Mutations in a minibinder against leucine-rich repeat-containing protein 20

The starting design was a 70-residue minibinder with three helices, modelled against leucine-rich repeat-containing protein 20 from sea urchins (Euechinoidea). Its first two helices and the loop between them lay against a helix near the target's N-terminus. All structures and outcomes described here were predicted by computation, and none was measured in an experiment.

Target sequence, possibly a single domain of the protein: MTALLKMAAEAVTRVVLRCEKAQEDKQLDLSSCLLEAVPQAVYHLLRNTELSTLDLSHNALTIISKKLPLKFPKVTALNVSDNKVEKLPDEINEMTLLETLNVSHNQLSTLPESFYELPALRILDLSHNVITDLDASKLCGMPGIQEINLEHNPLPGDICTQLLQLSQESNIKLLISEPPSSDHMD

Starting design: DDDDDDDDDDDDDEDLRELREFFRIIFAELEEKGSSFSPKAIALLALDIMPGKNREPVMAVVEELMREYR

This is the structural model for those sequences.
Amino acid sequence: MTALLKMAAEAVTRVVLRCEKAQEDKQLDLSSCLLEAVPQAVYHLLRNTELSTLDLSHNALTIISKKLPLKFPKVTALNVSDNKVEKLPDEINEMTLLETLNVSHNQLSTLPESFYELPALRILDLSHNVITDLDASKLCGMPGIQEINLEHNPLPGDICTQLLQLSQESNIKLLISEPPSSDHMD
Amino acid sequence: DDDDDDDDDDDDDEDLRELREFFRIIFAELEEKGSSFSPKAIALLALDIMPGKNREPVMAVVEELMREYR
């Protein structure tokens, strides 16, 4: 038996055991599991489990299926950092208890309109994406929002100006990239 | 004048042998750790994680191993 076959068997075993742990403690850790998508079997295996945390970081996800917010609406902390995600599902607003969202180091260009309807979001990490457009008034107006990290995104200057002003007015901790480095050091 | 039958029979047999060993490792380890998930659910999870595997051979192998397990 090849080492590759054994490594693949260990990867499957790892996911199974993490799903079983989540049945007990409601915390599903699928980080670093070489996933290109959340396995459909995970939604079935955990259909009677109300997850409180979900970690999908450090995989190769390209999409977040609408099944995730519909099947796990009680999640309060979602980590999808370090993937290849281009869009959040429109159903994200079904996660009405979501307080912490980390989608840093992905390929997001914008946010769905339903995103601004999240009622409990407090900590948002959108750093290291390709966001070129968002609604600064709606983002900073989200109830209870406390921290927004938008560092390393190609945000237009007018949006950056709005974000800086609105975050000061609303007492939001805003992290945003410095303007492009000057090519004039003298 | 027989048909050429060397098209993939040896590869299919080796693929099934590898698939059998693959699931035997998984089921042995999960039984040792006291997993309660059904072997069928584990097979479906493996299909989702390991692209390129056909459902029918996977489910057939898993059913075979379940008969041995009993």
């Amino acid at each position: 038996m090849t080492a590759l076959l054994k490594m693949a068997a260990e990867a499957v075993t790892r996911v199974v055991l993490r799903c079983e742990k989540a049945q007990e403690d409601k915390q599903l850790d699928l980080s670093s599991c070489l996933l290109e998508a959340v396995p459909q079997a995970v939604y079935h295996l955990l259909r009677n489990t109300e997850l409180s945390t979900l970690d999908l970081s450090h995989n190769a996800l390209t999409i977040i299926s609408k099944k995730l917010p519909l099947k796990f609406p009680k999640v309060t902390a979602l980590n999808v950092s370090d993937n290849k995600v281009e869009k959040l599902p429109d159903e994200i607003n079904e996660m009405t208890l979501l307080e912490t969202l980390n989608v840093s180091h992905n390929q997001l260009s914008t946010l769905p309109e339903s995103f601004y309807e999240l009622p409990a979001l407090r900590i948002l990490d959108l750093s290291h994406n390709v966001i070129t457009d968002l609604d600064a008034s709606k983002l900073c107006g989200m109830p209870g929002i406390q921290e927004i990290n938008l560092e390393h995104n190609p945000l237009p200057g007018d949006i950056c100006t709005q974000l800086l002003q609105l975050s000061q007015e609303s007492n939001i901790k805003l992290l945003i990239s410095e303007p492009p480095s000057s090519d004039h050091m003298d | 004048d027989d048909d050429d039958d060397d098209d993939d029979d040896d590869d299919d047999d080796e693929d099934l042998r590898e698939l059998r060993e693959f699931f035997r490792i998984i089921f042995a380890e999960l039984e040792e750790k006291g997993s309660s998930f059904s072997p069928k659910a584990i097979a479906l999870l493996a299909l989702d994680i390991m692209p390129g595997k056909n459902r029918e051979p996977v489910m057939a192998v898993v059913e075979e191993l379940m008969r041995e397990y009993r």

On binder helix 1, F22, I25, I26, E29, L30 and K33 followed the target helix from L5 to L17. In the binder's loop, S35, S36 and F37 hydrogen-bonded to target E20. On binder helix 2, I42, L45, A46 and I49 together covered target V12, V15 and V16, while binder D48 hydrogen-bonded to the backbone of target Q40 and A41. Each candidate was made from the working design, meaning the best so far, and compared with it. Mutations always refer to the binder.

Candidate 1 was I49M, in helix 2, where the isoleucine rested on target V12 and V15. Predicted affinity rose, and this became the working design. The methionine kept both contacts and also reached target A11, L35 and P39. Its longer, flexible side chain probably fitted this hydrophobic pocket more fully than the branched isoleucine.

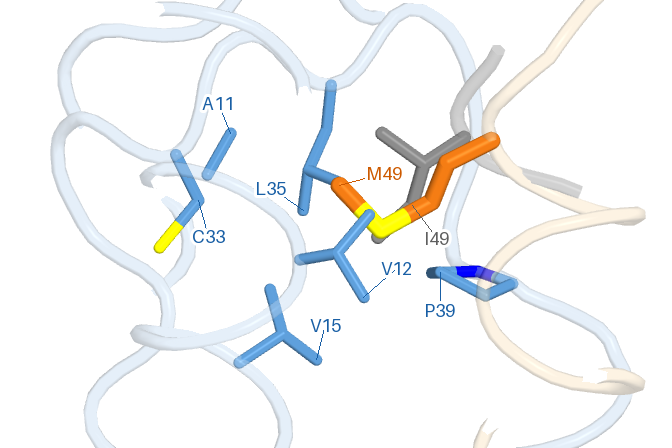
I49M with target A11, V12, V15, C33, L35 and P39, showing the old side chain in gray, the new one in orange and target residues in blue. The close-ups each come from a single predicted structure, whose polar contacts are dashed; only those that persist from model to model count as bonds in the text.

Candidate 2 was F22Y + D48E + N54Y. F22 in helix 1 lay on target L5, A8 and A9, D48 in helix 2 met target P39, Q40 and A41, and N54 in helix 3 had no stable contact. Predicted binding was stronger, and all three mutations were kept. Y22 and E48 retained their predecessors' contacts, Y54 reached target L5, and binder P51 settled against target L4 and L5. Binder L45 also exchanged target V16 for V12. Better coverage of the target's N-terminal leucines may explain the gain, though no single mutation can be credited.

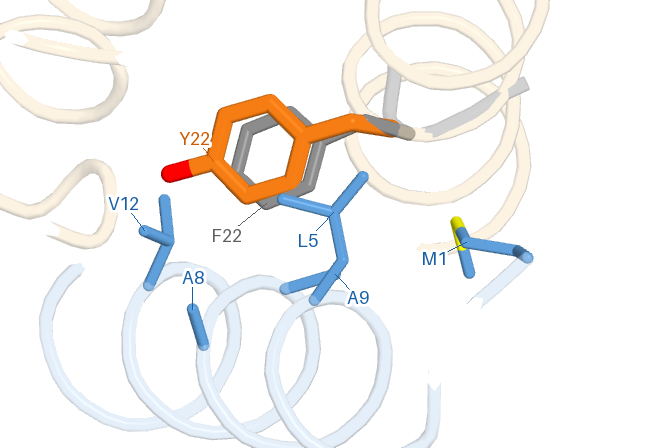
F22Y with target M1, L5, A8, A9 and V12.

Candidate 3 changed helix 1 with I25V + E29D + L30I. By then I25 touched target M1, while E29 touched target T13 and L30 spanned target T13, V16 and L17. Predicted binding was about the same, so the working design stayed. The shorter V25 and D29 only grazed the target, and I30 lost target L17, while binder E18 gained a hydrogen bond to the backbone of target T2. The trimmed contacts may have been minor, or offset by that bond.

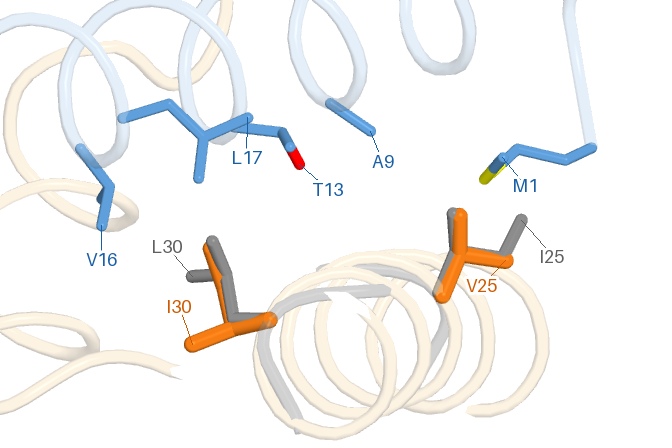
L30I and I25V with target M1, A9, T13, V16 and L17.

Candidate 4 was D1S, at the binder's N-terminus, where the aspartate made no lasting contact. The predicted effect was neutral, and the mutation was not kept. The serine also stayed clear of the target, which probably explains the lack of change.

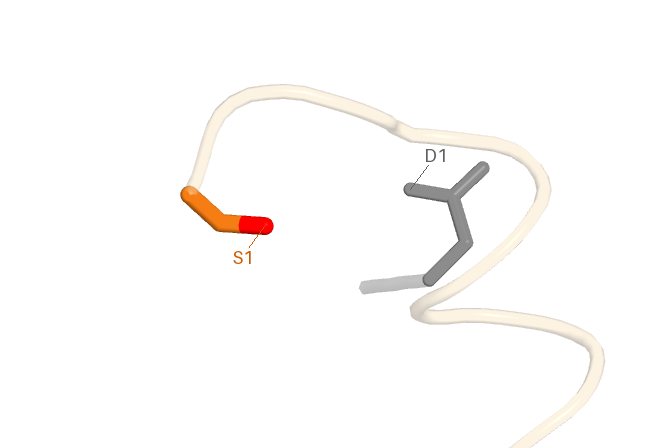
D1S, with the old binder laid onto the new pose and no target residue near enough to draw.

Candidate 5, E21A, replaced a helix 1 glutamate that leaned on target M1. It scored level with the working design and was set aside. Alanine still touched target M1, suggesting that this contact needed neither the charge nor the length of glutamate.

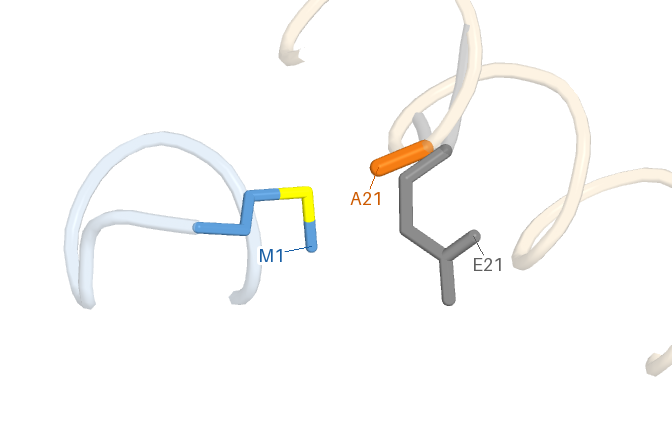
E21A with target M1.

Candidate 6 was L30I + K33N + E48Y. In helix 1, L30 touched target T13, V16 and L17, and K33 touched target L17. E48 lay on target P39 and Q40 and hydrogen-bonded to the backbone of target Q40 and A41. The candidate scored far below the working design and was dropped. The complex could not be modelled with confidence, so there were no reliable new contacts to read. One suspect is E48Y, since a carboxylate suits the exposed backbone NH groups at the start of a helix and a bulky tyrosine is a poor substitute. L30I had been tolerated in candidate 3, but the three effects could not be separated.

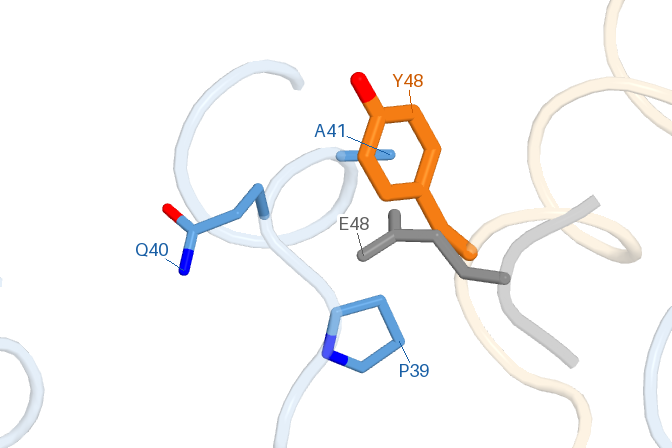
E48Y with target P39, Q40 and A41.

Candidate 7 combined E29Y + L30S + M49L. E29 touched target T13, L30 covered target T13, V16 and L17, and M49 filled the pocket reaching to target L35 and P39. Predicted affinity fell sharply, and nothing was carried forward. Y29 touched target T13 and L17, but S30 had no stable contact and L49 kept only target A11 and V12. Binder E21, K33 and S36 also lost contacts. The likely cost was lost hydrophobic packing at two sites, with serine too small and polar and leucine lacking methionine's reach.

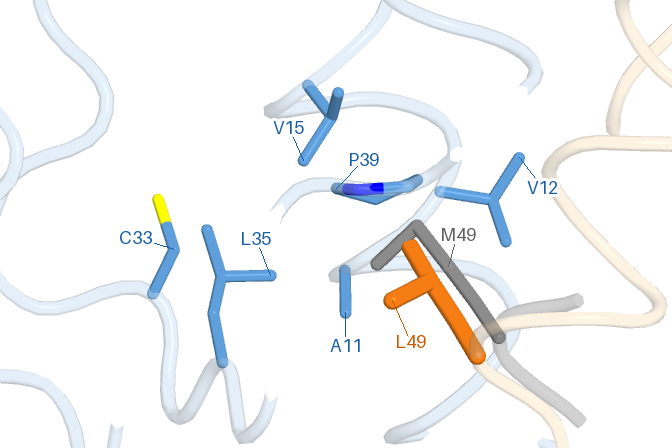
M49L with target A11, V12, V15, C33, L35 and P39.

Candidate 8 was L19A + I25E + F37A. In helix 1, L19 had no stable contact and I25 touched target M1. In the loop, F37 spread over target V16, C19, E20, Q23 and L45. The set was predicted to strengthen binding and entered the working design. A19 lightly brushed target L5, E25 stayed on target M1, and A37 made only a backbone hydrogen bond to target E20. Binder E18 gained a hydrogen bond to the backbone of target T2, while binder A46 eased off target V12 and binder R55 lost a salt bridge to target E36. These contacts do not readily explain the gain, but the aromatic ring at position 37 was dispensable in this combination.

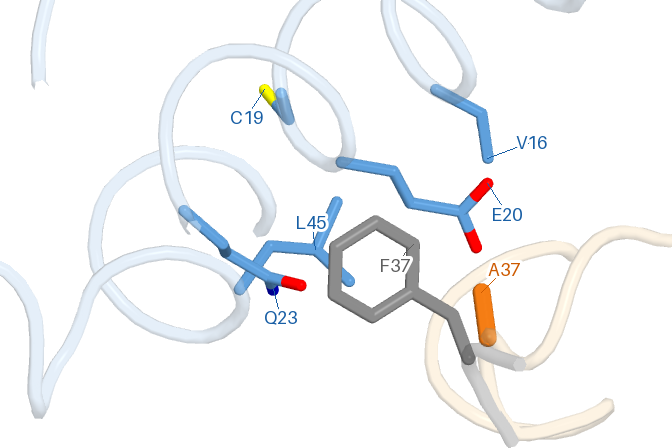
F37A with target V16, C19, E20, Q23 and L45.

Candidate 9 was E29L + A46I + M49Y. E29 lay on target T13, A46 in helix 2 grazed target V12, and M49 sat among target A11, V12, V15, L35 and P39. Predicted binding was much weaker, and the set was discarded. L29 hardly reached target T13, and I46 pressed on target V12. Y49 gained target A8 and a hydrogen bond to the backbone of target C33, but lost L35 and P39. Helix 1 also lost contacts with target M1 and T2. Two larger side chains may have crowded the center of the interface and shifted the binder.

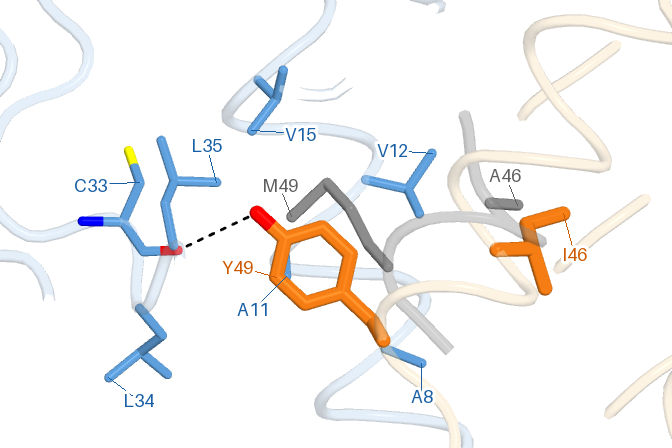
M49Y and A46I with target A8, A11, V12, V15, C33, L34 and L35.

Candidate 10, A37R, changed the loop alanine whose backbone bonded to target E20. The predicted effect was negative, so alanine stayed. The arginine hydrogen-bonded to target Q23, and binder I42 gained contact with target V16, but the backbone bonds from binder positions 36 and 37 to target E20 were both lost. The long side chain probably pulled the loop out of a more favorable position.

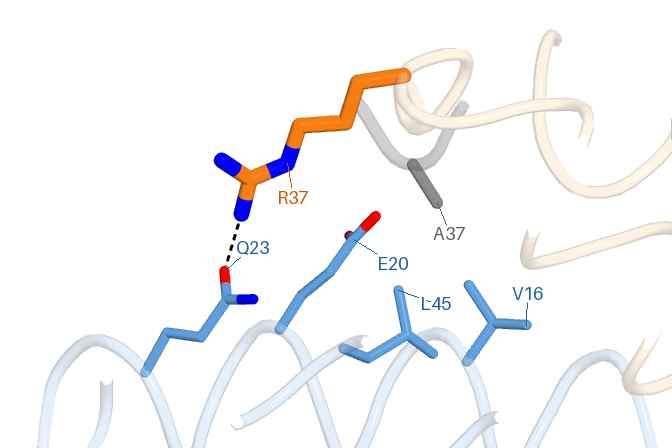
A37R with target V16, E20, Q23 and L45.

Candidate 11 was I26V, in helix 1, where the isoleucine lay against target A9 and V12. It scored far below the working design and was not kept. Valine touched only target A9, and neighboring contacts rearranged, with binder Y22 leaving target A8 and A9 for K6 and binder F23 moving onto target A9. In this background, losing one carbon may have been enough to change how helix 1 was seated.

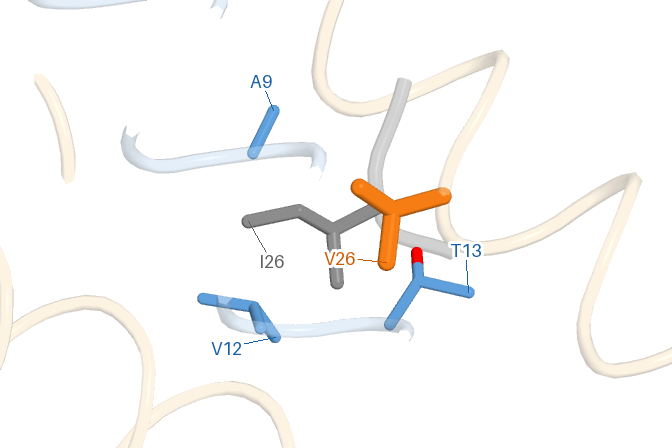
I26V with target A9, V12 and T13.

Candidate 12 was M50V, in the loop after helix 2, where the methionine had no stable contact. Predicted affinity rose, and V50 joined the working design. The valine only skimmed target L5, while binder A46 regained target V12 and binder P51 lost target L5. With so little direct contact, the benefit was probably indirect, perhaps through the seating of helix 2.

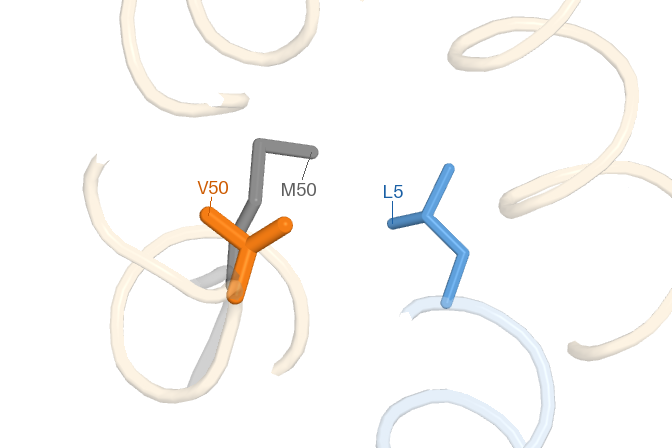
M50V with target L5.

Candidate 13, Y22N, replaced the helix 1 tyrosine lying across target L5, A8 and A9. It was predicted to weaken binding greatly, and the tyrosine stayed. Asparagine touched only target K6, and the contacts around target M1 and T2 were reshuffled. The target's small alanines probably leave a flat, nonpolar patch that a ring can cover and a short polar side chain cannot.

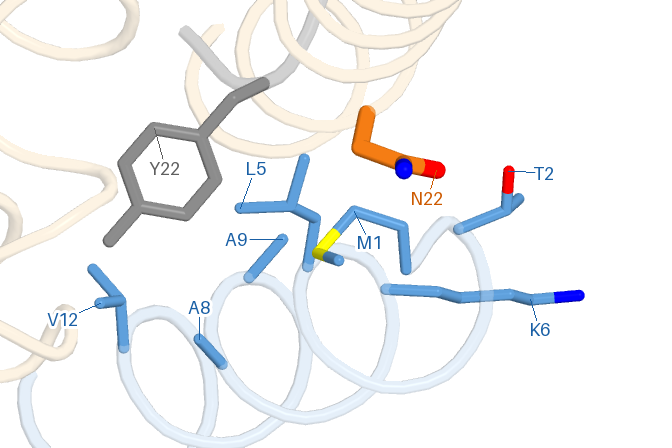
Y22N with target M1, T2, L5, K6, A8, A9 and V12.

Candidate 14 was E18L + P57A + E64Q. E18 in helix 1 touched target M1 and hydrogen-bonded to the backbone of target T2, while P57 and E64 in helix 3 were off the interface. Predicted affinity hardly moved, and the working design stood. L18 made only glancing contacts, A57 and Q64 made no stable ones, and binder E25 formed a salt bridge with target K6. The lost hydrogen bond was apparently either minor or compensated.

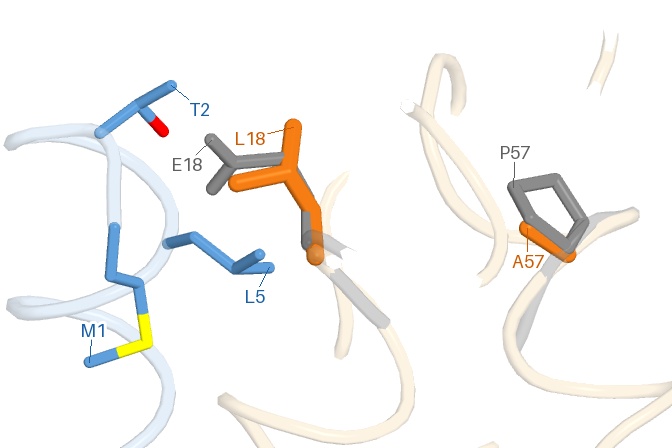
E18L and P57A with target M1, T2 and L5.

Candidate 15 was D7P + E14R + E18L, all in helix 1. Of the old residues, only E18 engaged the target, at M1 and T2. The predicted effect was neutral, and the set was not adopted. P7 and R14 stayed off the interface, L18 brushed target M1, T2 and L5, and binder Y54 lost a hydrogen bond to target T2. This again suggested that the bonds to target T2 contributed little.

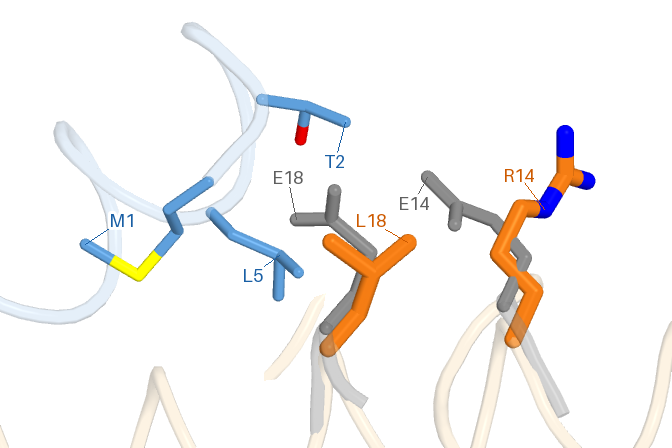
E18L and E14R with target M1, T2 and L5.

Candidate 16 was E64Q alone, at a helix 3 position with no lasting target contact. Predicted binding was essentially unchanged, and glutamate stayed. Glutamine did not engage the target either, so the charge there probably mattered little.

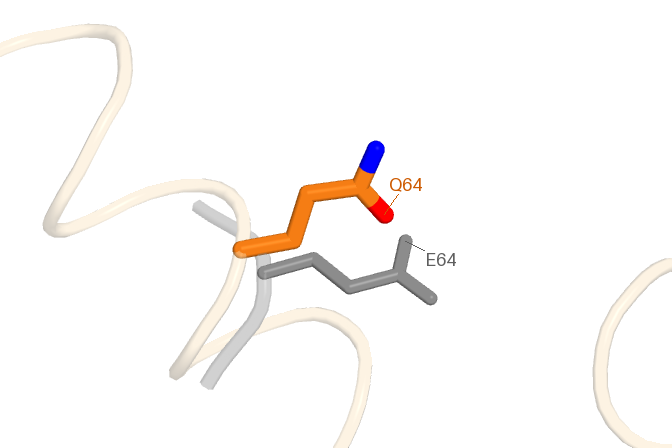
E64Q, with no target residue near enough to draw.

Candidate 17 was I26V + K40Q + A41T. I26 touched target A9 and V12. In binder helix 2, K40 had no stable contact and A41 grazed target A41, H44 and L45. The candidate scored about level with the working design and was not adopted. V26 again lost target V12, and binder Q40 stayed off the interface, but binder T41 rested on target H44 and L45, and binder L44 reached target A41. Unlike in candidate 11, binder Y22 held on to target A9. The added helix 2 contacts may have offset I26V, or the background containing V50 may have tolerated it better.

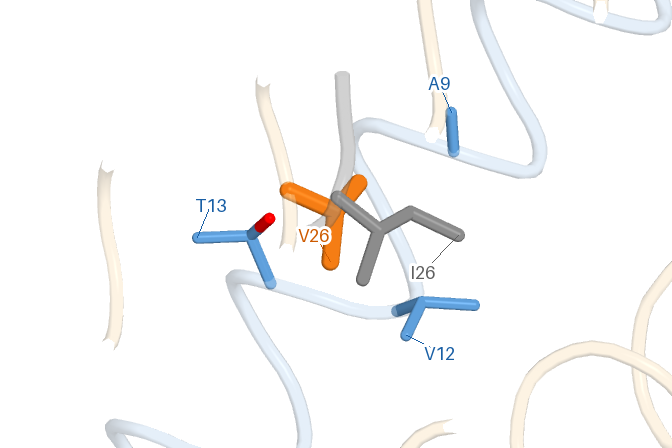
I26V with target A9, V12 and T13.

The best design overall was candidate 12, carrying L19A + F22Y + I25E + F37A + D48E + I49M + M50V + N54Y. Its predicted binding was far stronger than that of the starting design, and its interface was modelled with confidence.

Final design: DDDDDDDDDDDDDEDLREAREYFREIFAELEEKGSSASPKAIALLALEMVPGKYREPVMAVVEELMREYR

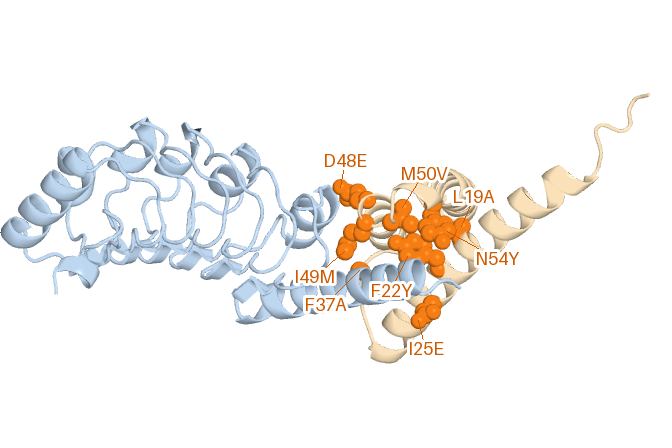
The whole final complex, with the target in pale blue, the binder in pale orange and side chains that differ from the start as orange spheres.

For this target, the predictions favor close hydrophobic coverage of the helix running from target L4 to L17. On the binder, that means an aromatic ring at position 22 over target L5, A8 and A9, isoleucine at 26 reaching target V12, and leucine or a similar side chain at 30 against target T13 and V16. They also favor methionine at 49, extending to target L35 and P39, alongside binder L45 and a small A46. Just beyond, they favor valine at 50, with binder P51 and Y54 covering target L4 and L5. The preferred polar anchors are an acidic side chain at 48 for the backbone of target Q40 and A41, and a loop at 35 to 37 that keeps its hydrogen bonds to target E20, for which alanine at 37 suffices.

Single mutations argue against a short polar residue at 22, arginine at 37 and valine on its own at 26. Combined mutations argue, less certainly, against serine at 30, tyrosine at 48, leucine or tyrosine at 49 and added bulk at 46. The changes tried at the binder's acidic N-terminal end, at edge positions 18 and 21, and at positions 57 and 64 made little difference to predicted binding.